Student: How does this nanobody sit on its target, the eukaryotic small ribosomal subunit protein uS9?

Target: MQQKRREPVQAVQVFGRKKTATAVAYCKRGNGLLKVNGRPLEQIEPKVLQYKLQEPLLLLGKEKFAGVDIRVRVSGGGHVAQIYAIRQAISKALVAFYQKYVDEASKKEIKDILVQYDRTLLVGDPRRCEPKKFGGPGARARYQKSYR

Starting design: QVQLVESGGGLVQAGGSLRLACIASGRTSGILIMAWFRQAPGKEREFVAAIFSSSGATYYGESVKGRFTISRDNAKNTVYLQMNRLKPEDTAVYFCAAVRRPERPMIYADAYDFWGQGTQVTVSS

Predicted structure:
């Protein structure tokens, strides 16, 4: 009988969002791997925003990430929005992993450092996109180029 | 009330090395980031390197990455910039900067509340 393994894999999945960009982070117990859409974090463009992308790592240090592997898939939005979504997803993933699999004190330490620096690393506005209305009066509304 | 004092600047030949130090004094508790910026004549201040007190992690400007190393001695409230393989284009006044809670990105000078008076580094051909 191949019984279902009870969770030999400690993992969480979280979302980061900015405008229409969505980043899904899968964080599991591991050895410090961090990839976005299959590529190392350092290869994500534009390079001028690499500092922004690396903020969670800079604030918390490699040691806080050394025990996990984080894989992020990002889609939607433009390059700038994607960077913000990715950094939020990474931050949220680590906090969620520590809360679930480590301890509350360590999670609080991580959360406090991130919030002290920039609350948008964790606390965004996850409001969904504007509701769509098929054939509604909003069709004549003042849509900008970002509509449709 | 944070005072930053830089030292270690001077004249050096291309390919040489210098080590800058920045001693922080006064109410230094709560400083999250210490950084080095540089300003060549007629140019705006350029981000060089930063170190985070929360983690000890470092971040470098692209033009110095691999050649410069920022480090911190917490016991002495001192931050160092080891500059190796210096080039003439590294010639500038180097400033130490610090901030507790930046409201702007760390790579921009206006994120920092406290500044030293600067130390001249000149790299000759």
């Amino acid at each position: 009988m191949q019984q279902k393994r009870r969770e030999p894999v400690q993992a969480v999945q979280v979302f980061g969002r900015k405008k229409t960009a969505t980043a899904v982070a899968y964080c599991k117990r591991g050895n410090g791997l961090l990839k976005v859409n299959g590529r190392p974090l350092e290869q994500i463009e534009p390079k001028v925003l690499q500092y922004k992308l690396q903020e969670p790592l800079l604030l918390l240090g490699k040691e806080k990430f050394a025990g996990v592997d984080i894989r992020v898939r990002v889609s939607g939005g433009g390059h700038v929005a994607q960077i913000y979504a990715i950094r939020q997803a990474i931050s949220k993933a680590l906090v969620a992993f520590y809360q679930k699999y480590v301890d509350e004190a360590s999670k609080k330490e991580i959360k406090d450092i991130l919030v002290q620096y920039d609350r948008t690393l964790l606390v965004g506005d996850p409001r969904r996109c504007e509701p769509k209305k098929f054939g509604g009066p909003g069709a004549r509304a003042r849509y900008q180029k970002s509509y449709r | 009330q944070v005072q930053l004092v830089e030292s270690g600047g001077g004249l050096v030949q291309a390919g040489g090395s210098l080590r800058l130090a920045c001693i922080a004094s006064g109410r230094t508790s709560g400083i999250l980031i210490m950084a080095w910026f540089r300003q060549a004549p007629g140019k705006e201040r350029e981000f060089v390197a930063a170190i985070f007190s929360s983690s000890g992690a470092t971040y470098y400007g692209e033009s110095v990455k691999g050649r410069f190393t920022i480090s911190r001695d917490n016991a002495k409230n001192t931050v160092y910039l080891q500059m190796n393989r210096l080039k003439p284009e590294d010639t500038a006044v180097y400033f130490c900067a610090a901030v507790r809670r930046p409201e702007r990105p760390m790579i921009y000078a206006d994120a920092y509340d406290f500044w030293g008076q600067g130390t001249q580094v000149t790299v000759s051909s």

Tutor: Nothing here is measured: structures and binding effects alike are a model's predictions. Numbering is sequential along each chain, not by antibody convention.

The binder covers a largely hydrophobic, helical patch. In CDR2, Phe52, Ala57 and Tyr59 gather around target Leu58, while Ser54, Ser55 and Tyr59 hydrogen-bond to the target backbone. CDR1's Leu32 meets target Leu59 and Tyr117. CDR3 puts Arg101 on target Gln116, Pro102 on target Tyr117, and Pro105, Met106 and Ile107 on target Tyr51. Each design mutates the incumbent, the best binder so far.

Student: What do F52I, R101F and M106L do?

Tutor: They are predicted to weaken binding greatly. The old side chains touch target Leu58, Leu59, Gln116 and Tyr51, but the mutant cannot be placed reliably, so the cause is unclear.

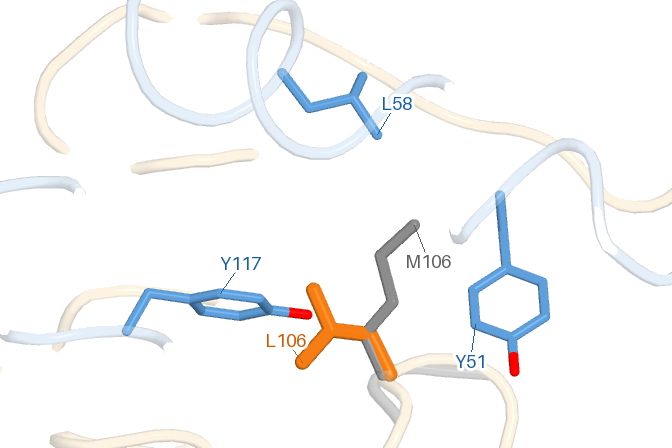
M106L overlaid on the earlier pose near target Tyr51, Leu58 and Tyr117, with the old side chain gray, the new orange and target residues blue. Only one of the repeated predictions is pictured each time, with dashes for its possible hydrogen bonds; only those that persist from model to model count as bonds in the text.

Student: And P105R?

Tutor: Predicted binding is about unchanged. Arginine rests against target Tyr51 as proline does, perhaps through its aliphatic stem. The starting design stays.

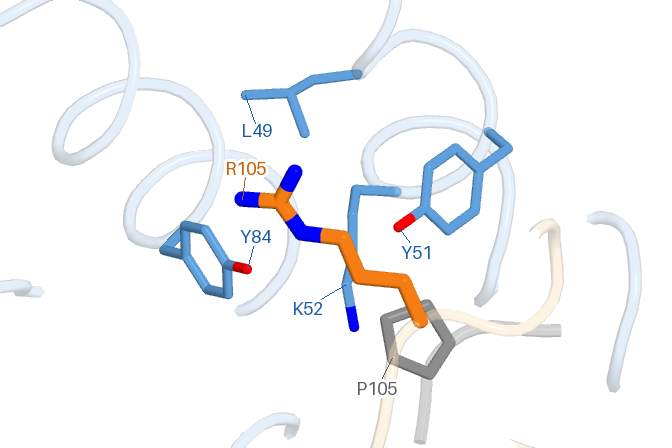
P105R near target Tyr51 and Lys52.

Student: What about F52S, S54R and P105N?

Tutor: Binding is predicted to weaken sharply, with no dependable pose. Taking Phe52's ring off target Leu58 and Leu59 may matter, but that change is not isolated.

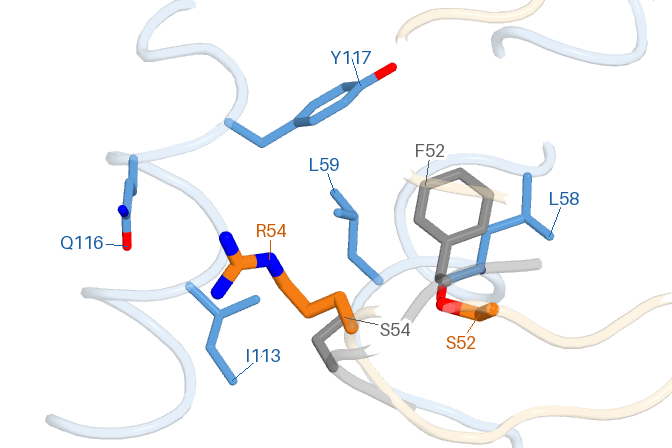
S54R and F52S near target Leu58, Leu59 and Ile113.

Student: L32I, R101L and M106R?

Tutor: These too are predicted to weaken binding greatly. They alter the partners of target Leu59, Tyr117, Gln116 and Tyr51 at once, and no trustworthy pose shows what follows.

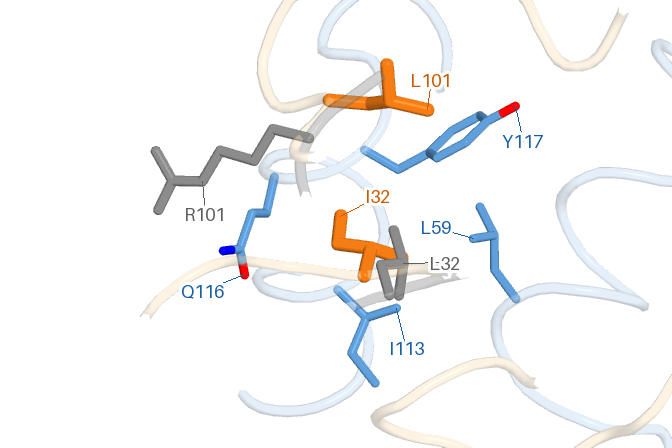
L32I and R101L near target Leu59, Gln116 and Tyr117.

Student: How does R101Q with I107K fare?

Tutor: The pair is predicted to weaken binding. The binder docks differently: its residue 101 moves from target Gln116 to Lys62, and 107 from target Tyr51 to Ile113. A charged lysine may suit the original hydrophobic cluster poorly.

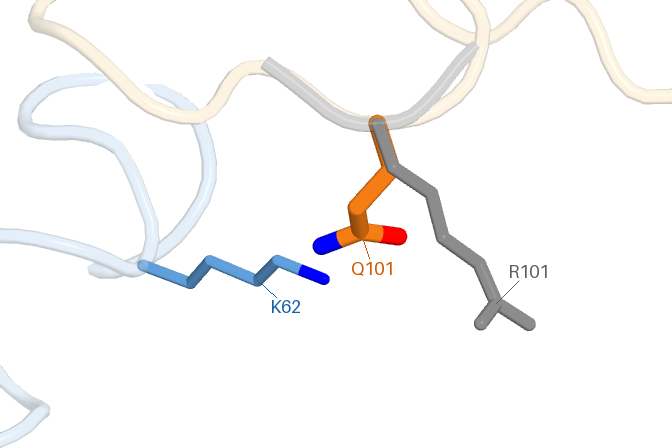
R101Q near target Lys62, with the old binder overlaid on the new pose.

Student: And A57G?

Tutor: It is predicted to strengthen binding, giving a new incumbent. Alanine's methyl rests on target Leu58, whereas glycine only grazes it, so the contacts do not explain the gain.

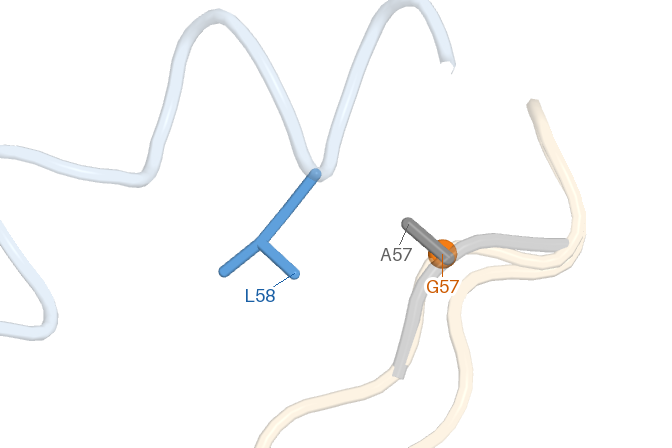
A57G near target Leu58, with the old binder overlaid on the new pose.

Student: What does Y59P do?

Tutor: It is predicted to weaken binding severely, leaving no credible pose. In the incumbent, Tyr59 lies against target Gln50, Tyr51, Gln54 and Leu58 and hydrogen-bonds to Tyr51's backbone. Proline has neither that reach nor the hydroxyl, and may distort the strand.

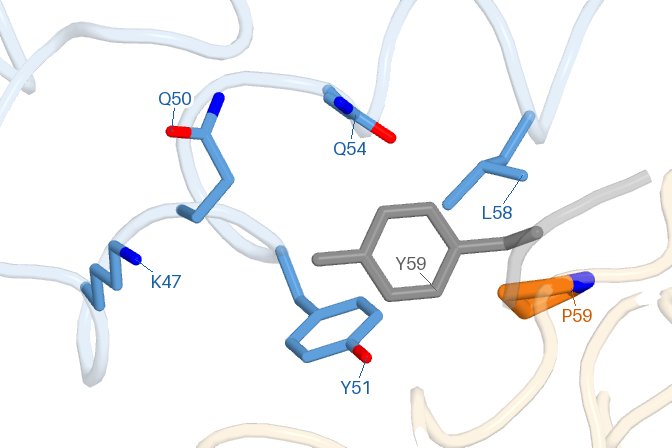
Y59P near target Gln50, Tyr51, Gln54 and Leu58.

Student: S54M with I107M?

Tutor: Predicted binding weakens. The pose shifts, and binder residue 54 trades its hydrogen bond to target Leu59's backbone for contact with Ile113, while Met107 stays on target Tyr51. Two flexible methionines may be costly to hold in place.

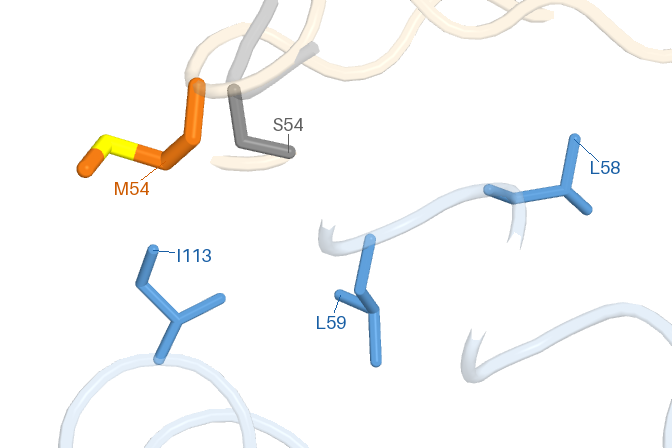
S54M near target Leu59 and Ile113.

Student: What about F52I, R101H and I107V?

Tutor: A large weakening is predicted, and the placement is uncertain. Smaller side chains may cover target Leu58, Leu59 and Tyr51 less well, and histidine may not reproduce Arg101's hydrogen bond to target Gln116's backbone.

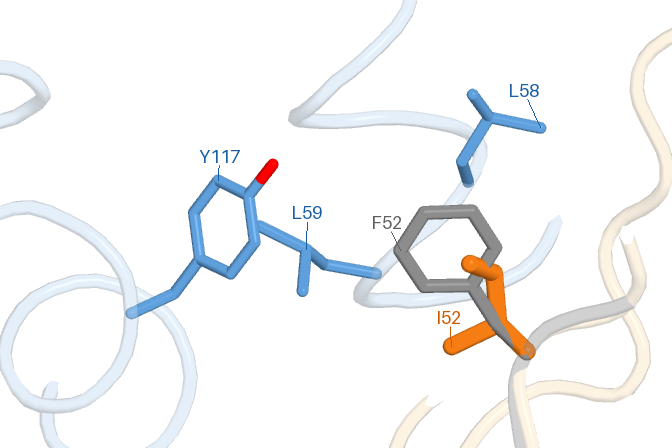
F52I overlaid on the earlier pose near target Leu58, Leu59 and Tyr117.

Student: And S54H, I107L and Y108S?

Tutor: They are predicted to strengthen binding greatly, and all three carry forward. His54 gives up the bond to target Leu59 and leans on Ile113, Leu107 keeps target Tyr51, and binder residue 108 has no lasting contact either way. As the pose shifts, binder Pro105 leaves Tyr51, but CDR1 engages further: Gly30's backbone hydrogen-bonds to target Gln116, Leu32 touches that glutamine, and Ile33 reaches target Tyr117. Since methionine makes the same trade at 54 in a weaker design, these added contacts may matter more. No single mutation can take the credit.

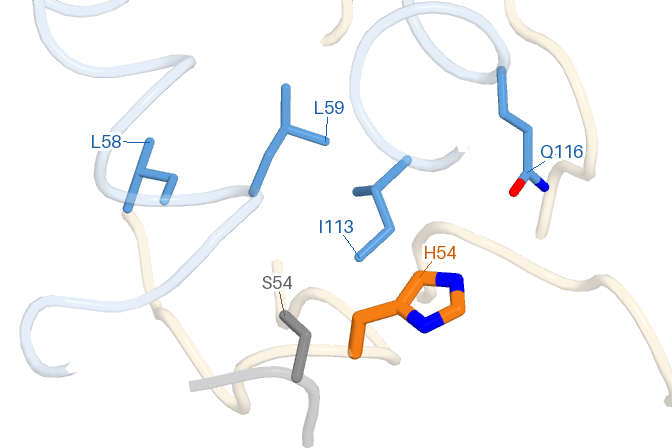
S54H near target Leu59, Ile113 and Gln116.

Student: What happens with L32I, R100W and L107I?

Tutor: Binding is predicted to weaken. Ile32 keeps target Gln116 but loses Leu59 and Tyr117. The binder's backbone bonds from residues 30 and 100 to Gln116 disappear, as does Ile33's contact. Ile107 stays on target Tyr51, where binder Pro105 returns and Tyr59 regains its hydrogen bond, apparently without compensating.

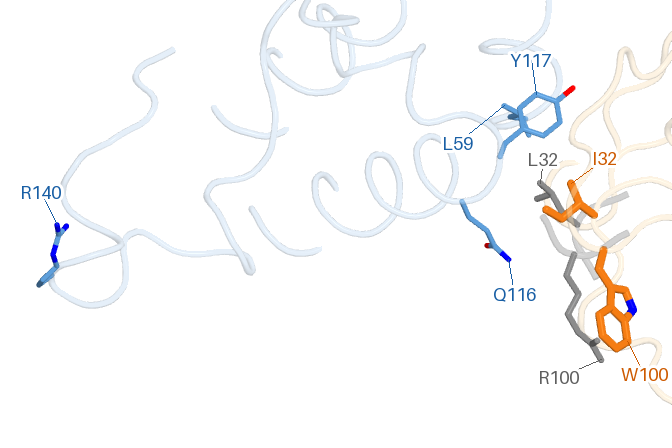
L32I and R100W near target Leu59, Gln116 and Tyr117.

Student: G57A with E103Q?

Tutor: This design is predicted to strengthen binding and becomes the incumbent. Ala57 again nestles against target Leu58, while binder residue 103 makes no consistent contact before or after. Glycine is favored in the earlier background, so either the shifted pose suits the methyl or removing the charge helps.

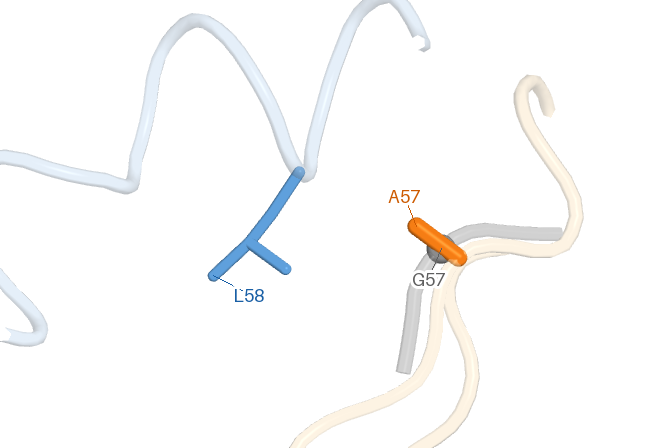
G57A near target Leu58.

Student: How about F52I, Y59L and P102T?

Tutor: They are predicted to weaken binding substantially. Each keeps its target partners, and Thr102 adds a hydrogen bond between its backbone and target Tyr117's. Yet the pose shifts and binder Met106 leaves target Tyr51. Aliphatic replacements may fill the space less well than the aromatic rings.

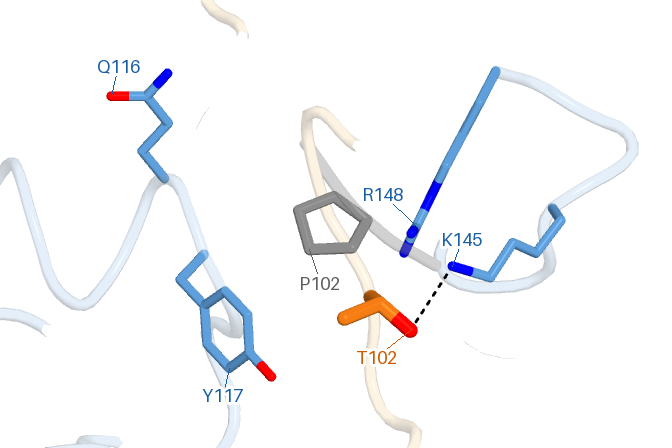
P102T near target Gln116 and Tyr117.

Student: S55Y, A57T and Y59V?

Tutor: Predicted binding weakens greatly. Tyr55 keeps target Leu60, reaches Lys64 and Ile113, and hydrogen-bonds to Glu109. Thr57 takes over Ser55's bond to target Leu58's backbone, and Val59 retains target Tyr51 and Leu58. However, binder Ile33 loses target Tyr117, and Arg100 and Arg101 lose target Gln116. The local gains seem to cost more elsewhere.

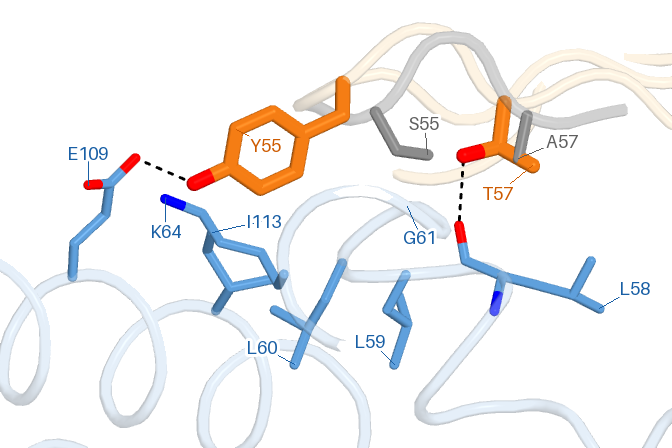
S55Y and A57T near target Leu58, Leu60, Lys64 and Glu109.

Student: And L107W?

Tutor: Alone, it is predicted to weaken binding drastically, and no convincing pose emerges. Leucine fits against target Tyr51, where tryptophan is probably too bulky.

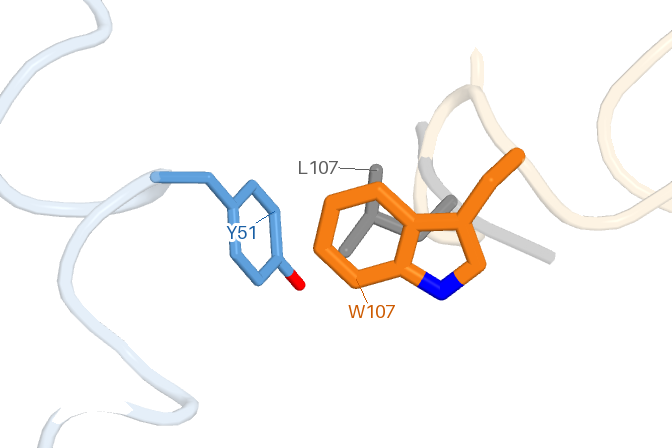
L107W near target Tyr51.

Student: What do I33T and S55M do?

Tutor: Much weaker binding is predicted, without a reliable pose. Threonine offers target Tyr117 less hydrophobic surface, and methionine lacks serine's hydroxyl for bonding to target Leu58's backbone. Either could be responsible.

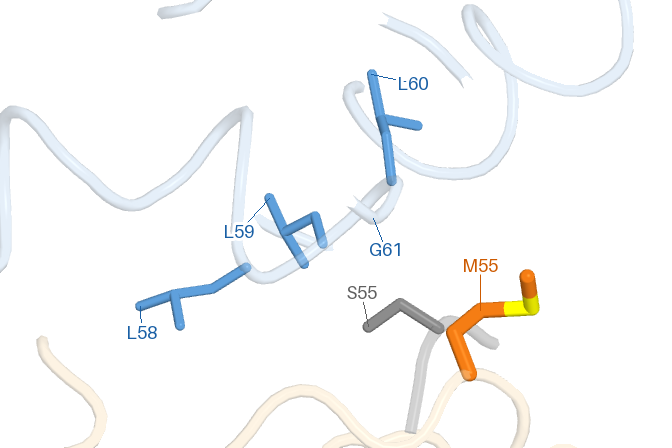
S55M overlaid on the earlier pose near target Leu58 and Leu60.

Student: What about P102V?

Tutor: It is predicted to weaken binding greatly. Valine still touches target Tyr117 and, like threonine, adds a backbone-to-backbone hydrogen bond as the pose shifts. Proline's rigidity may be worth more than that bond.

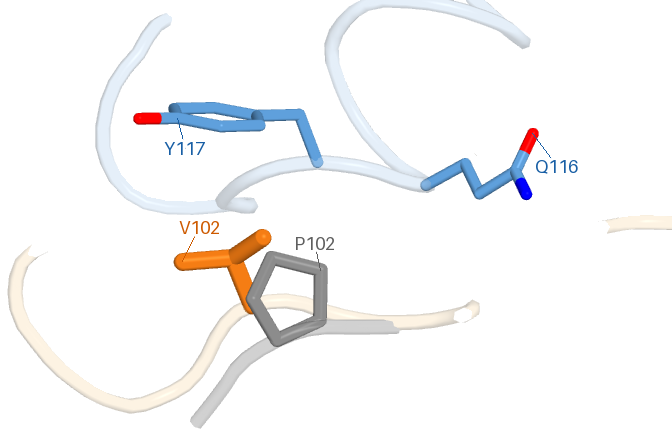
P102V near target Gln116 and Tyr117.

Student: Which design is best overall?

Tutor: The incumbent carrying S54H, E103Q, I107L and Y108S, with position 57 back to alanine. It is predicted to bind far more strongly than the start, and its modelled interface is confident.

Final design: QVQLVESGGGLVQAGGSLRLACIASGRTSGILIMAWFRQAPGKEREFVAAIFSHSGATYYGESVKGRFTISRDNAKNTVYLQMNRLKPEDTAVYFCAAVRRPQRPMLSADAYDFWGQGTQVTVSS

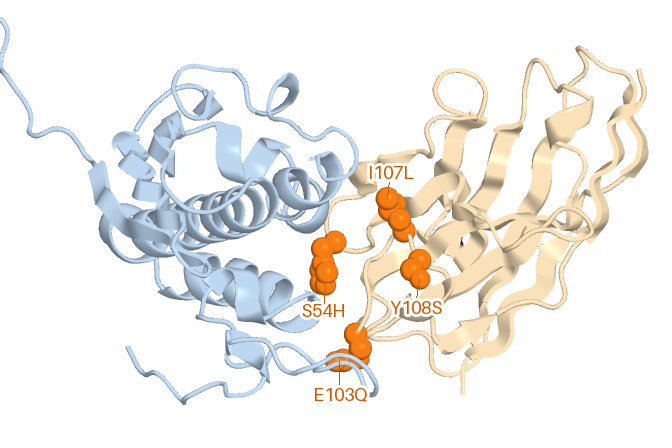
The final complex, with the target pale blue, the binder pale orange and side chains that differ from the start as orange spheres.

Student: So what does this target want from a binder?

Tutor: The predictions favor covering three areas together. Around target Leu58 and Leu59, they favor aromatic Phe52 and Tyr59, a small hydrogen-bonding Ser55 and a small residue at 57, with His54 against target Ile113. At target Tyr51, they favor medium-sized hydrophobic side chains, Met106 and Leu107. At target Gln116 and Tyr117, they favor aliphatic Leu32 and Ile33, rigid Pro102, Arg101's long side chain, and backbone hydrogen bonds from Gly30 and Arg100.

Many of these preferences rest on combined mutations and remain tentative. The clearest things to avoid in the binder are proline at 59, tryptophan at 107 and replacing Pro102. More broadly, the predictions disfavor gaining contacts in one place while giving up those on target Gln116 and Tyr117.